Biochemist: The target is serine/threonine-protein kinase B from Cyanobacteriota, possibly just one domain of it.

Its sequence is: MSIIQKLLHDYNQGYRDFSGIRLHGMNLESLAFSGINLSQADLSGANLNGADLSRANLNQANLTNTDLRGADLSGAKLQNVNLIGADLRSASLVGADLTQADLRSADLEGADLGGTNLDAVDFSGSNLCNVNFEGACMENTHLDGAQYQGADRQPLAVCSQSANTGTPHRWRSWGLH

The starting minibinder, 77 residues long, is: SPIPLYELFRRLREIGKKDPAGEELLEKFVYNAAKSSDLKAQVRIFMAELDQALKDGKITKEAYDGFMEILRGVLAE

Here is the predicted structure of the unmutated complex.
Amino acid sequence: MSIIQKLLHDYNQGYRDFSGIRLHGMNLESLAFSGINLSQADLSGANLNGADLSRANLNQANLTNTDLRGADLSGAKLQNVNLIGADLRSASLVGADLTQADLRSADLEGADLGGTNLDAVDFSGSNLCNVNFEGACMENTHLDGAQYQGADRQPLAVCSQSANTGTPHRWRSWGLH
Amino acid sequence: SPIPLYELFRRLREIGKKDPAGEELLEKFVYNAAKSSDLKAQVRIFMAELDQALKDGKITKEAYDGFMEILRGVLAE
Repeated sequence: MSIIQKLLHDYNQGYRDFSGIRLHGMNLESLAFSGINLSQADLSGANLNGADLSRANLNQANLTNTDLRGADLSGAKLQNVNLIGADLRSASLVGADLTQADLRSADLEGADLGGTNLDAVDFSGSNLCNVNFEGACMENTHLDGAQYQGADRQPLAVCSQSANTGTPHRWRSWGLH
Repeated sequence: SPIPLYELFRRLREIGKKDPAGEELLEKFVYNAAKSSDLKAQVRIFMAELDQALKDGKITKEAYDGFMEILRGVLAE
């Protein structure tokens, strides 16, 4: 039985904890993994095109060079995730927590980041064209070399109680020093 | 002007889709290039790894040629 067949079998039996699983380069296209725990998983180079990862725990996962086009990551936990070079075109990240995520050189064209926590995210060199940022918190976000033509740039910077490092965002920030 | 890295990675990914060894080497390049200030040095390292993989029979000639065409273009910029 392949690792994917076993994963699907266990998931369909109601098991949700797959933290640290090694799925490097695997084809998981369009699979339904709502609520799965993939924290600290190695998903680098995986194909997750169109996958349902809504409310998944992906904290500290390695998603380098992952295909996430059209994936549903709404409400997902993505704290400290590595998304370097990932393809997130048209993905939904509505209400996700991306605190301290690394998205350097990622492609998010047309993605929906509405209501997302983006505190301390590194978007350097990324494609943010046509991204929806409505209601997102962008405190301490790095945008060096990012492209953002057509992006909705009116987020609500209502982040957690994290300290303000003294570099005001272009968008409104919530009263943190 | 130089090609943005996200566009470069997108083009290389289309080559690597059906060649697992090529995909594995590409992932390493993506990670290193995104963190490096010297893209051309990272490109040269990736090209050397591709040369060795082709010599070892681990990647197809088609994938190798596709990667090298794009990477040579980066070096010529």

How does it sit on the target?

Structural biologist: Every structure and outcome here is computed, with none measured. The binder lays two helices across a set of target loops. On helix 1, L5 and F9 meet target S105, Y6 and R10 flank target D107, and R13 reaches target N65 and G85. On helix 2, E27 faces target H24 and S44, while V30, Y31 and K35 gather around target I84.

Biochemist: What happens with K17F+L26A+A34L?

Structural biologist: On helix 1, K17 lies near the similarly charged target R69. On helix 2, L26 grazes target N65, and A34 grazes target I84, R104 and S105. Predicted affinity falls sharply, and the design has no reliable placement. Leucine may crowd position 34, but the blame can't be assigned to any one swap.

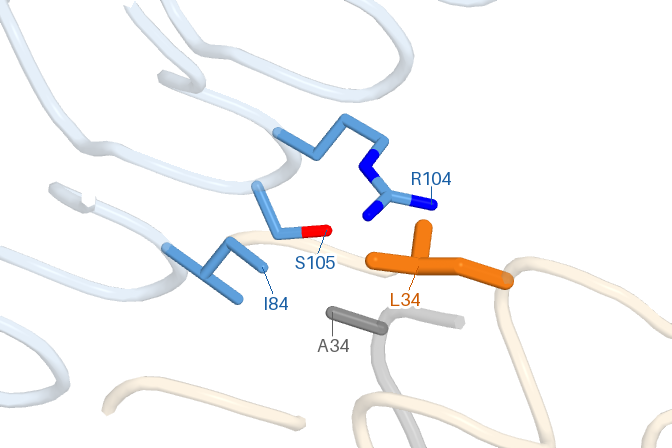
A34L is shown by target I84, R104 and S105, with the old side chain gray, the new one orange and target residues blue. Each close-up shows one of several predicted models, with close polar atoms joined by dashes; the description keeps to bonds found in a majority of the models.

Biochemist: And R10Y, again from the start?

Structural biologist: R10, on helix 1, forms a salt bridge with target D107 and rests against target R89, despite their shared positive charge. This design is predicted to bind far more weakly. No dependable pose emerges, perhaps because losing the salt bridge outweighs any relief from repulsion.

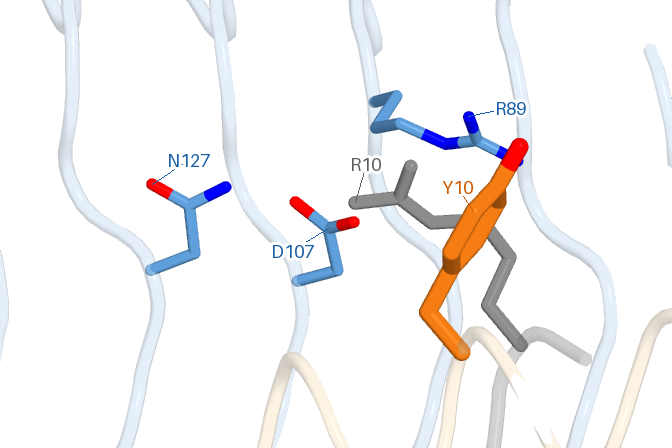
R10Y is shown with target R89, D107 and N127.

Biochemist: What about reversing a charge with K28E?

Structural biologist: K28 is on helix 2 and has no consistent contact with the target. The swap comes out far behind in the prediction, leaving the binder's position uncertain. Direct contacts don't explain this.

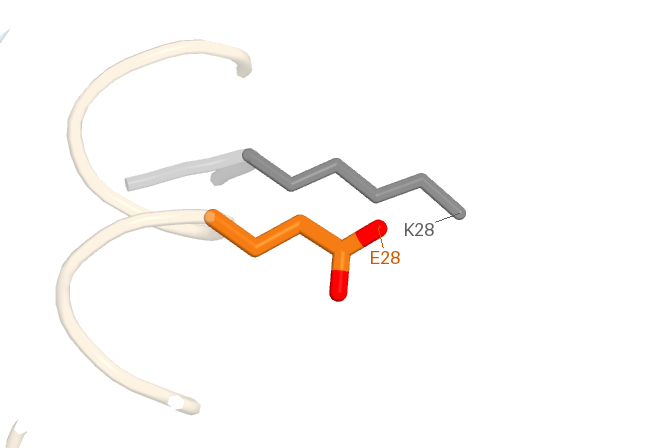
K28E is shown with no target residue near enough to draw.

Biochemist: How does E27A do?

Structural biologist: Binder E27 hydrogen-bonds to target H24 and S44, pressing against both and against N65. Predicted affinity rises greatly, so this becomes the incumbent, the design that new swaps build on. Alanine only brushes those residues and target T64. Elsewhere, binder E24 gains contact with target H24, V30 with target T64, and K35 with target R104, while binder L5, R10 and Y31 lose some packing. Glutamate may have been too bulky here, or too costly to strip of water for its hydrogen bonds to repay.

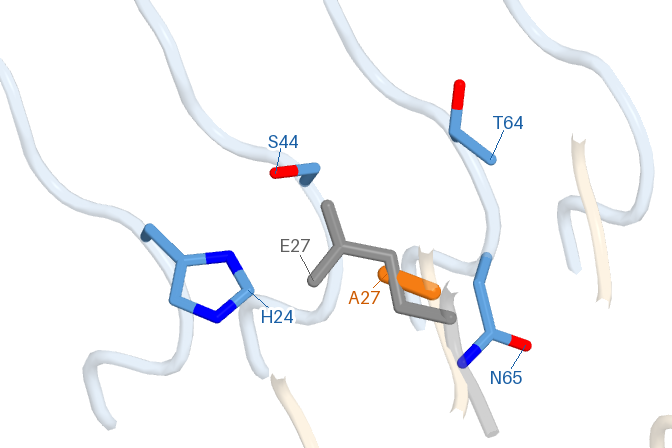
E27A is shown among target H24, S44, T64 and N65.

Biochemist: With A27 in place, what does K35W do?

Structural biologist: Binder K35 lies against target I84 and R104, close to the arginine's positive charge. Tryptophan is predicted to bind much more weakly. It keeps the R104 contact but loses I84, while binder A27 and K28 now meet target W174, and binder R10 regains target R89. The large ring may shift the interface unfavorably, even though it removes a repulsion.

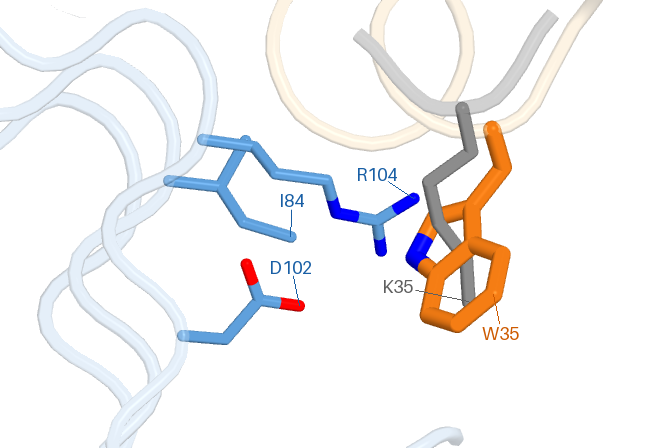
K35W is shown beside target I84, D102 and R104.

Biochemist: And shortening an acid with E24D?

Structural biologist: E24, on helix 2, leans on target H24. The design comes out behind the incumbent in the prediction. Aspartate keeps that contact and adds a hydrogen bond to the histidine, and binder R10 again meets target R89. These contacts offer no clear reason for the decline.

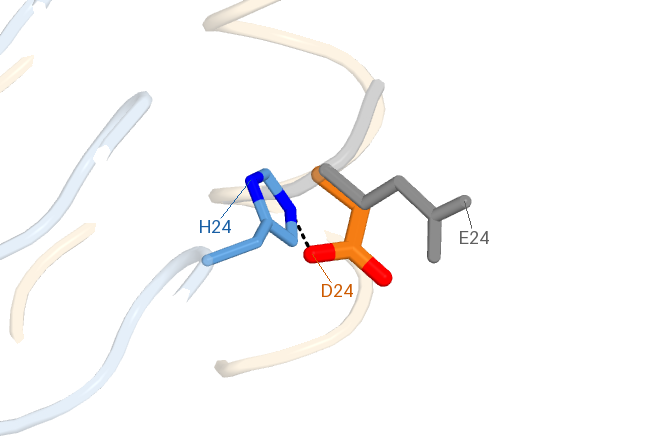
E24D is shown next to target H24.

Biochemist: What does Y6N give?

Structural biologist: Binder Y6 spreads across target D107, S126 and N127. There is a large fall in predicted affinity, with no trustworthy pose. Asparagine is small and polar, so it probably can't replace the broad surface the ring offers these loops.

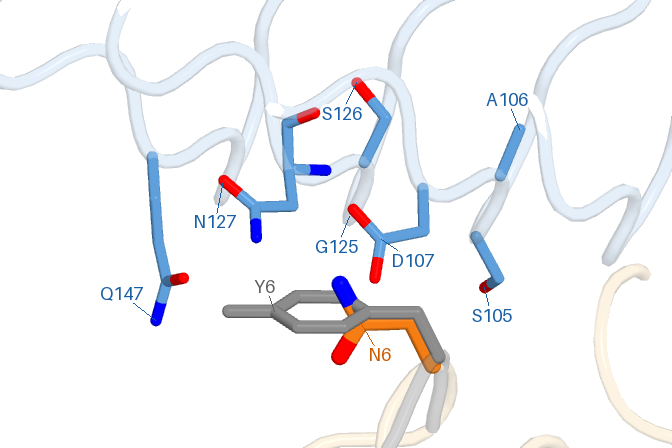
Y6N is shown with target residues including D107, S126, N127 and Q147.

Biochemist: How about R13E?

Structural biologist: In the incumbent, R13 hydrogen-bonds to target N65 and the backbone of target G85, and forms a salt bridge with target D87. With glutamate, the design is predicted to bind far more weakly and can't be placed reliably. An acid cannot donate those hydrogen bonds and would probably repel D87.

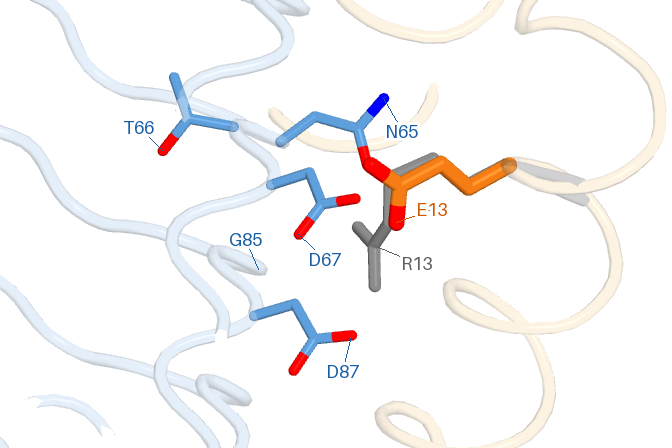
R13E is laid onto the earlier design's pose, near target N65, D67, G85 and D87.

Biochemist: What happens with E23N?

Structural biologist: E23, on helix 2, skims target H24, G25 and G45. The design is predicted to bind more tightly and becomes the incumbent, carrying E23N+E27A. Asparagine hydrogen-bonds to the backbone of target G45. Its shorter, neutral amide can donate as well as accept, which likely suits an exposed loop backbone.

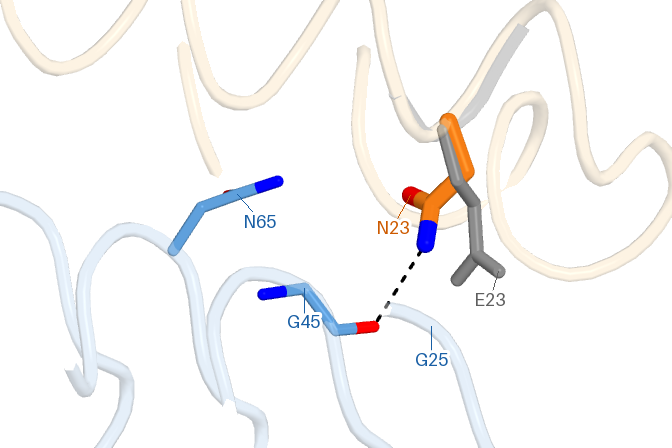
E23N is shown with target G25, G45 and N65.

Biochemist: What does E24D do in this background?

Structural biologist: Binder E24 still rests on target H24. This time predicted affinity is essentially unchanged, and the incumbent keeps glutamate. Aspartate trades packing for a hydrogen bond to the histidine. That bond brings no predicted gain in either background, and the differing outcomes suggest that a swap's cost depends on its neighbors.

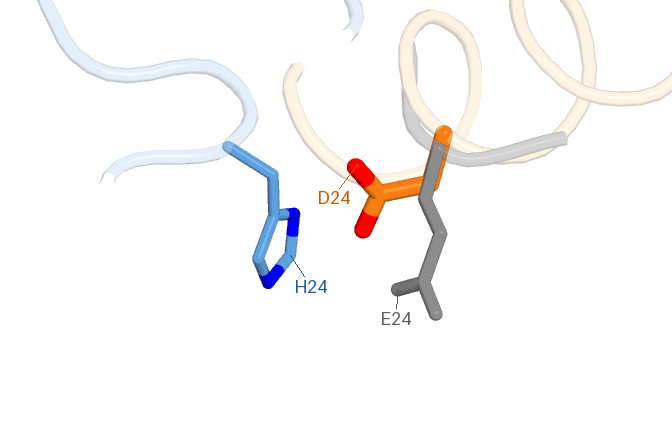
E24D is shown alongside target H24.

Biochemist: And removing a hydroxyl with Y6F?

Structural biologist: Binder Y6 still covers target D107, S126 and N127. The two designs come out about level in the prediction, so tyrosine stays. Phenylalanine holds the same contacts and also reaches target Q147. Taken with Y6N, this suggests that the ring matters and the hydroxyl is dispensable.

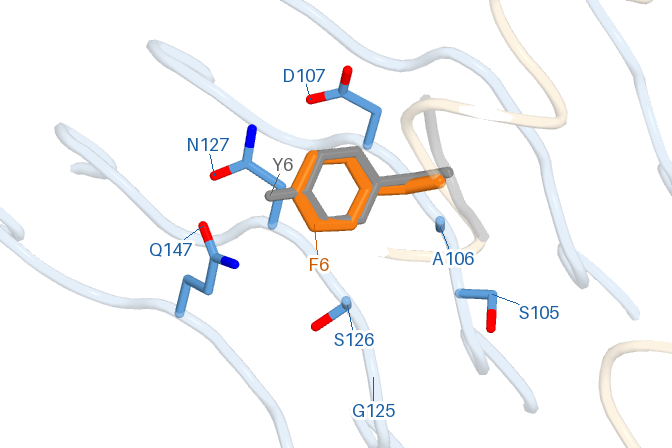
Y6F is shown with target neighbors including D107, S126, N127 and Q147.

Biochemist: Where does R13Y land?

Structural biologist: It replaces the arginine linking helix 1 to target N65, G85 and D87. It lands far behind in the prediction, without a well-defined pose. Since a neutral ring and an acid both fare badly, the site probably depends on arginine's positive charge and its ability to donate several hydrogen bonds.

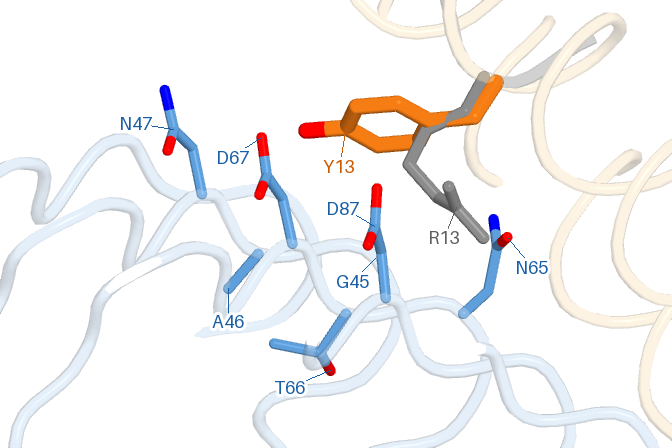
R13Y is shown with target residues including N65, T66, D67 and D87.

Biochemist: What about V30Y?

Structural biologist: V30, on helix 2, nestles among target T64, N65 and I84. Predicted affinity falls steeply, and no convincing arrangement of the complex remains. Valine appears to fill a tight space where tyrosine would push the helix away.

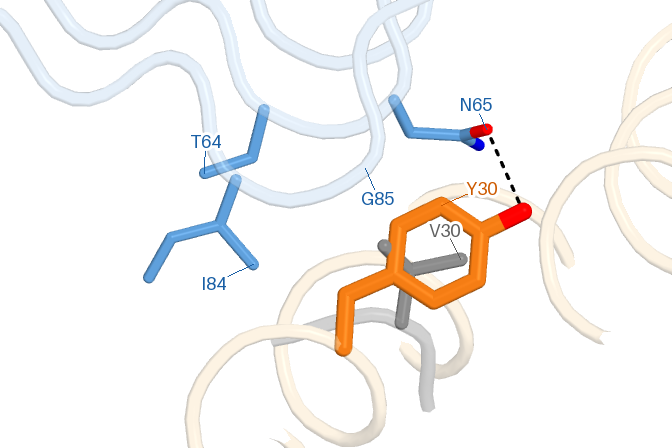
V30Y is shown among target T64, N65, I84 and G85.

Biochemist: And L26S?

Structural biologist: In the incumbent, L26 on helix 2 sits against target N65. The serine design is predicted to bind more weakly and isn't kept. Serine makes only glancing contact with N65, so the likely cost is lost packing, perhaps along with serine's lower preference for helices.

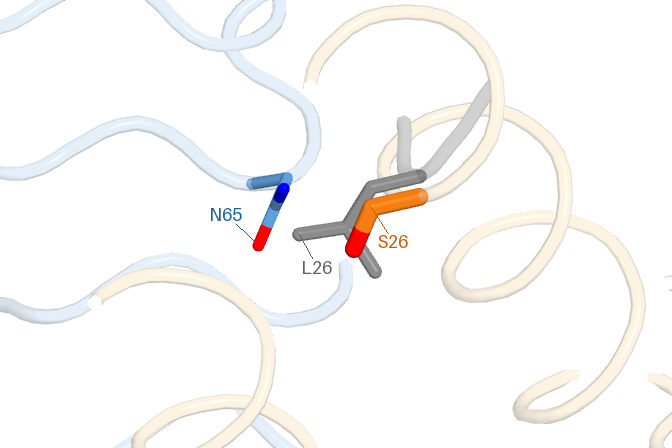
L26S is shown beside target N65.

Biochemist: How does G16A+A27T+Y31D fare?

Structural biologist: G16, on helix 1, has no persistent target contact. On helix 2, A27 lightly touches target H24, S44, T64 and N65, and Y31 lies on target I84. The combination comes out ahead in the prediction and becomes the incumbent.

T27 fits closely against the residues alanine only brushed, and hydrogen-bonds to target N65. D31 just grazes target T64, N82 and I84. Binder L26 loses its packing with target N65, as does binder K35 with target R104. Threonine may fill the site without glutamate's length or charge, and A16 may steady its helix, but no design separates the three contributions.

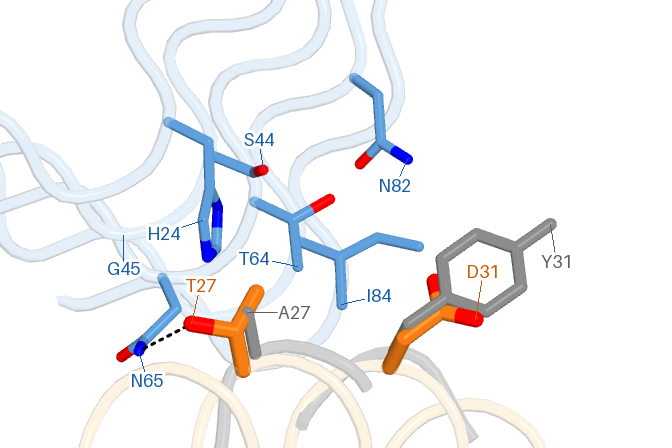
A27T and Y31D are shown with target residues including H24, S44, T64, N65, N82 and I84.

Biochemist: Which design is best overall?

Structural biologist: The one carrying G16A+E23N+E27T+Y31D relative to the start, which is predicted to bind far more tightly than that starting design, with a confidently modelled interface.

Its sequence is: SPIPLYELFRRLREIAKKDPAGNELLTKFVDNAAKSSDLKAQVRIFMAELDQALKDGKITKEAYDGFMEILRGVLAE

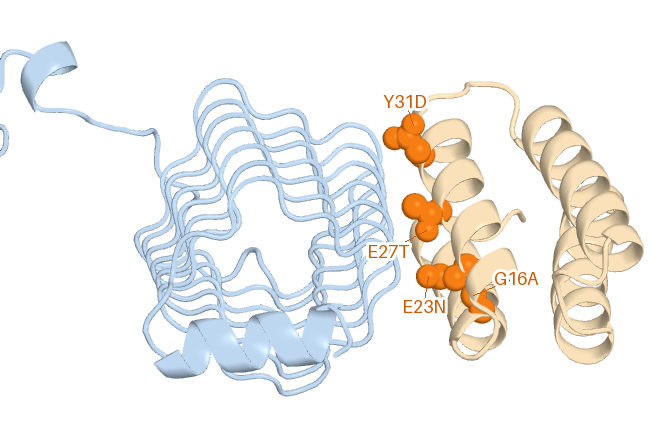
The whole final complex is shown with the target pale blue, the binder pale orange and side chains that differ from the start as orange spheres.

Biochemist: So what does this target want from a binder?

Structural biologist: On helix 1, the predictions favor an aromatic ring at position 6 over target D107, S126 and N127, and arginine at 13 to engage target N65, G85 and D87. They also prefer arginine to tyrosine at 10. Binder L5 and F9 cover target S105, though no swap tests them.

On helix 2, they favor compact, neutral side chains: asparagine at 23 for the backbone of target G45, alanine or threonine at 27 by target H24 and S44, and valine at 30 against target N65 and I84. Leucine is preferred to serine at 26.

They argue against the bulky aromatics tried at binder positions 13, 30 and 35, and against glutamate at 13, 27 or 28. Adding a hydrogen bond or removing a like charge isn't enough by itself. What the predictions favor appears to be a side chain whose size and chemistry both fit these loops.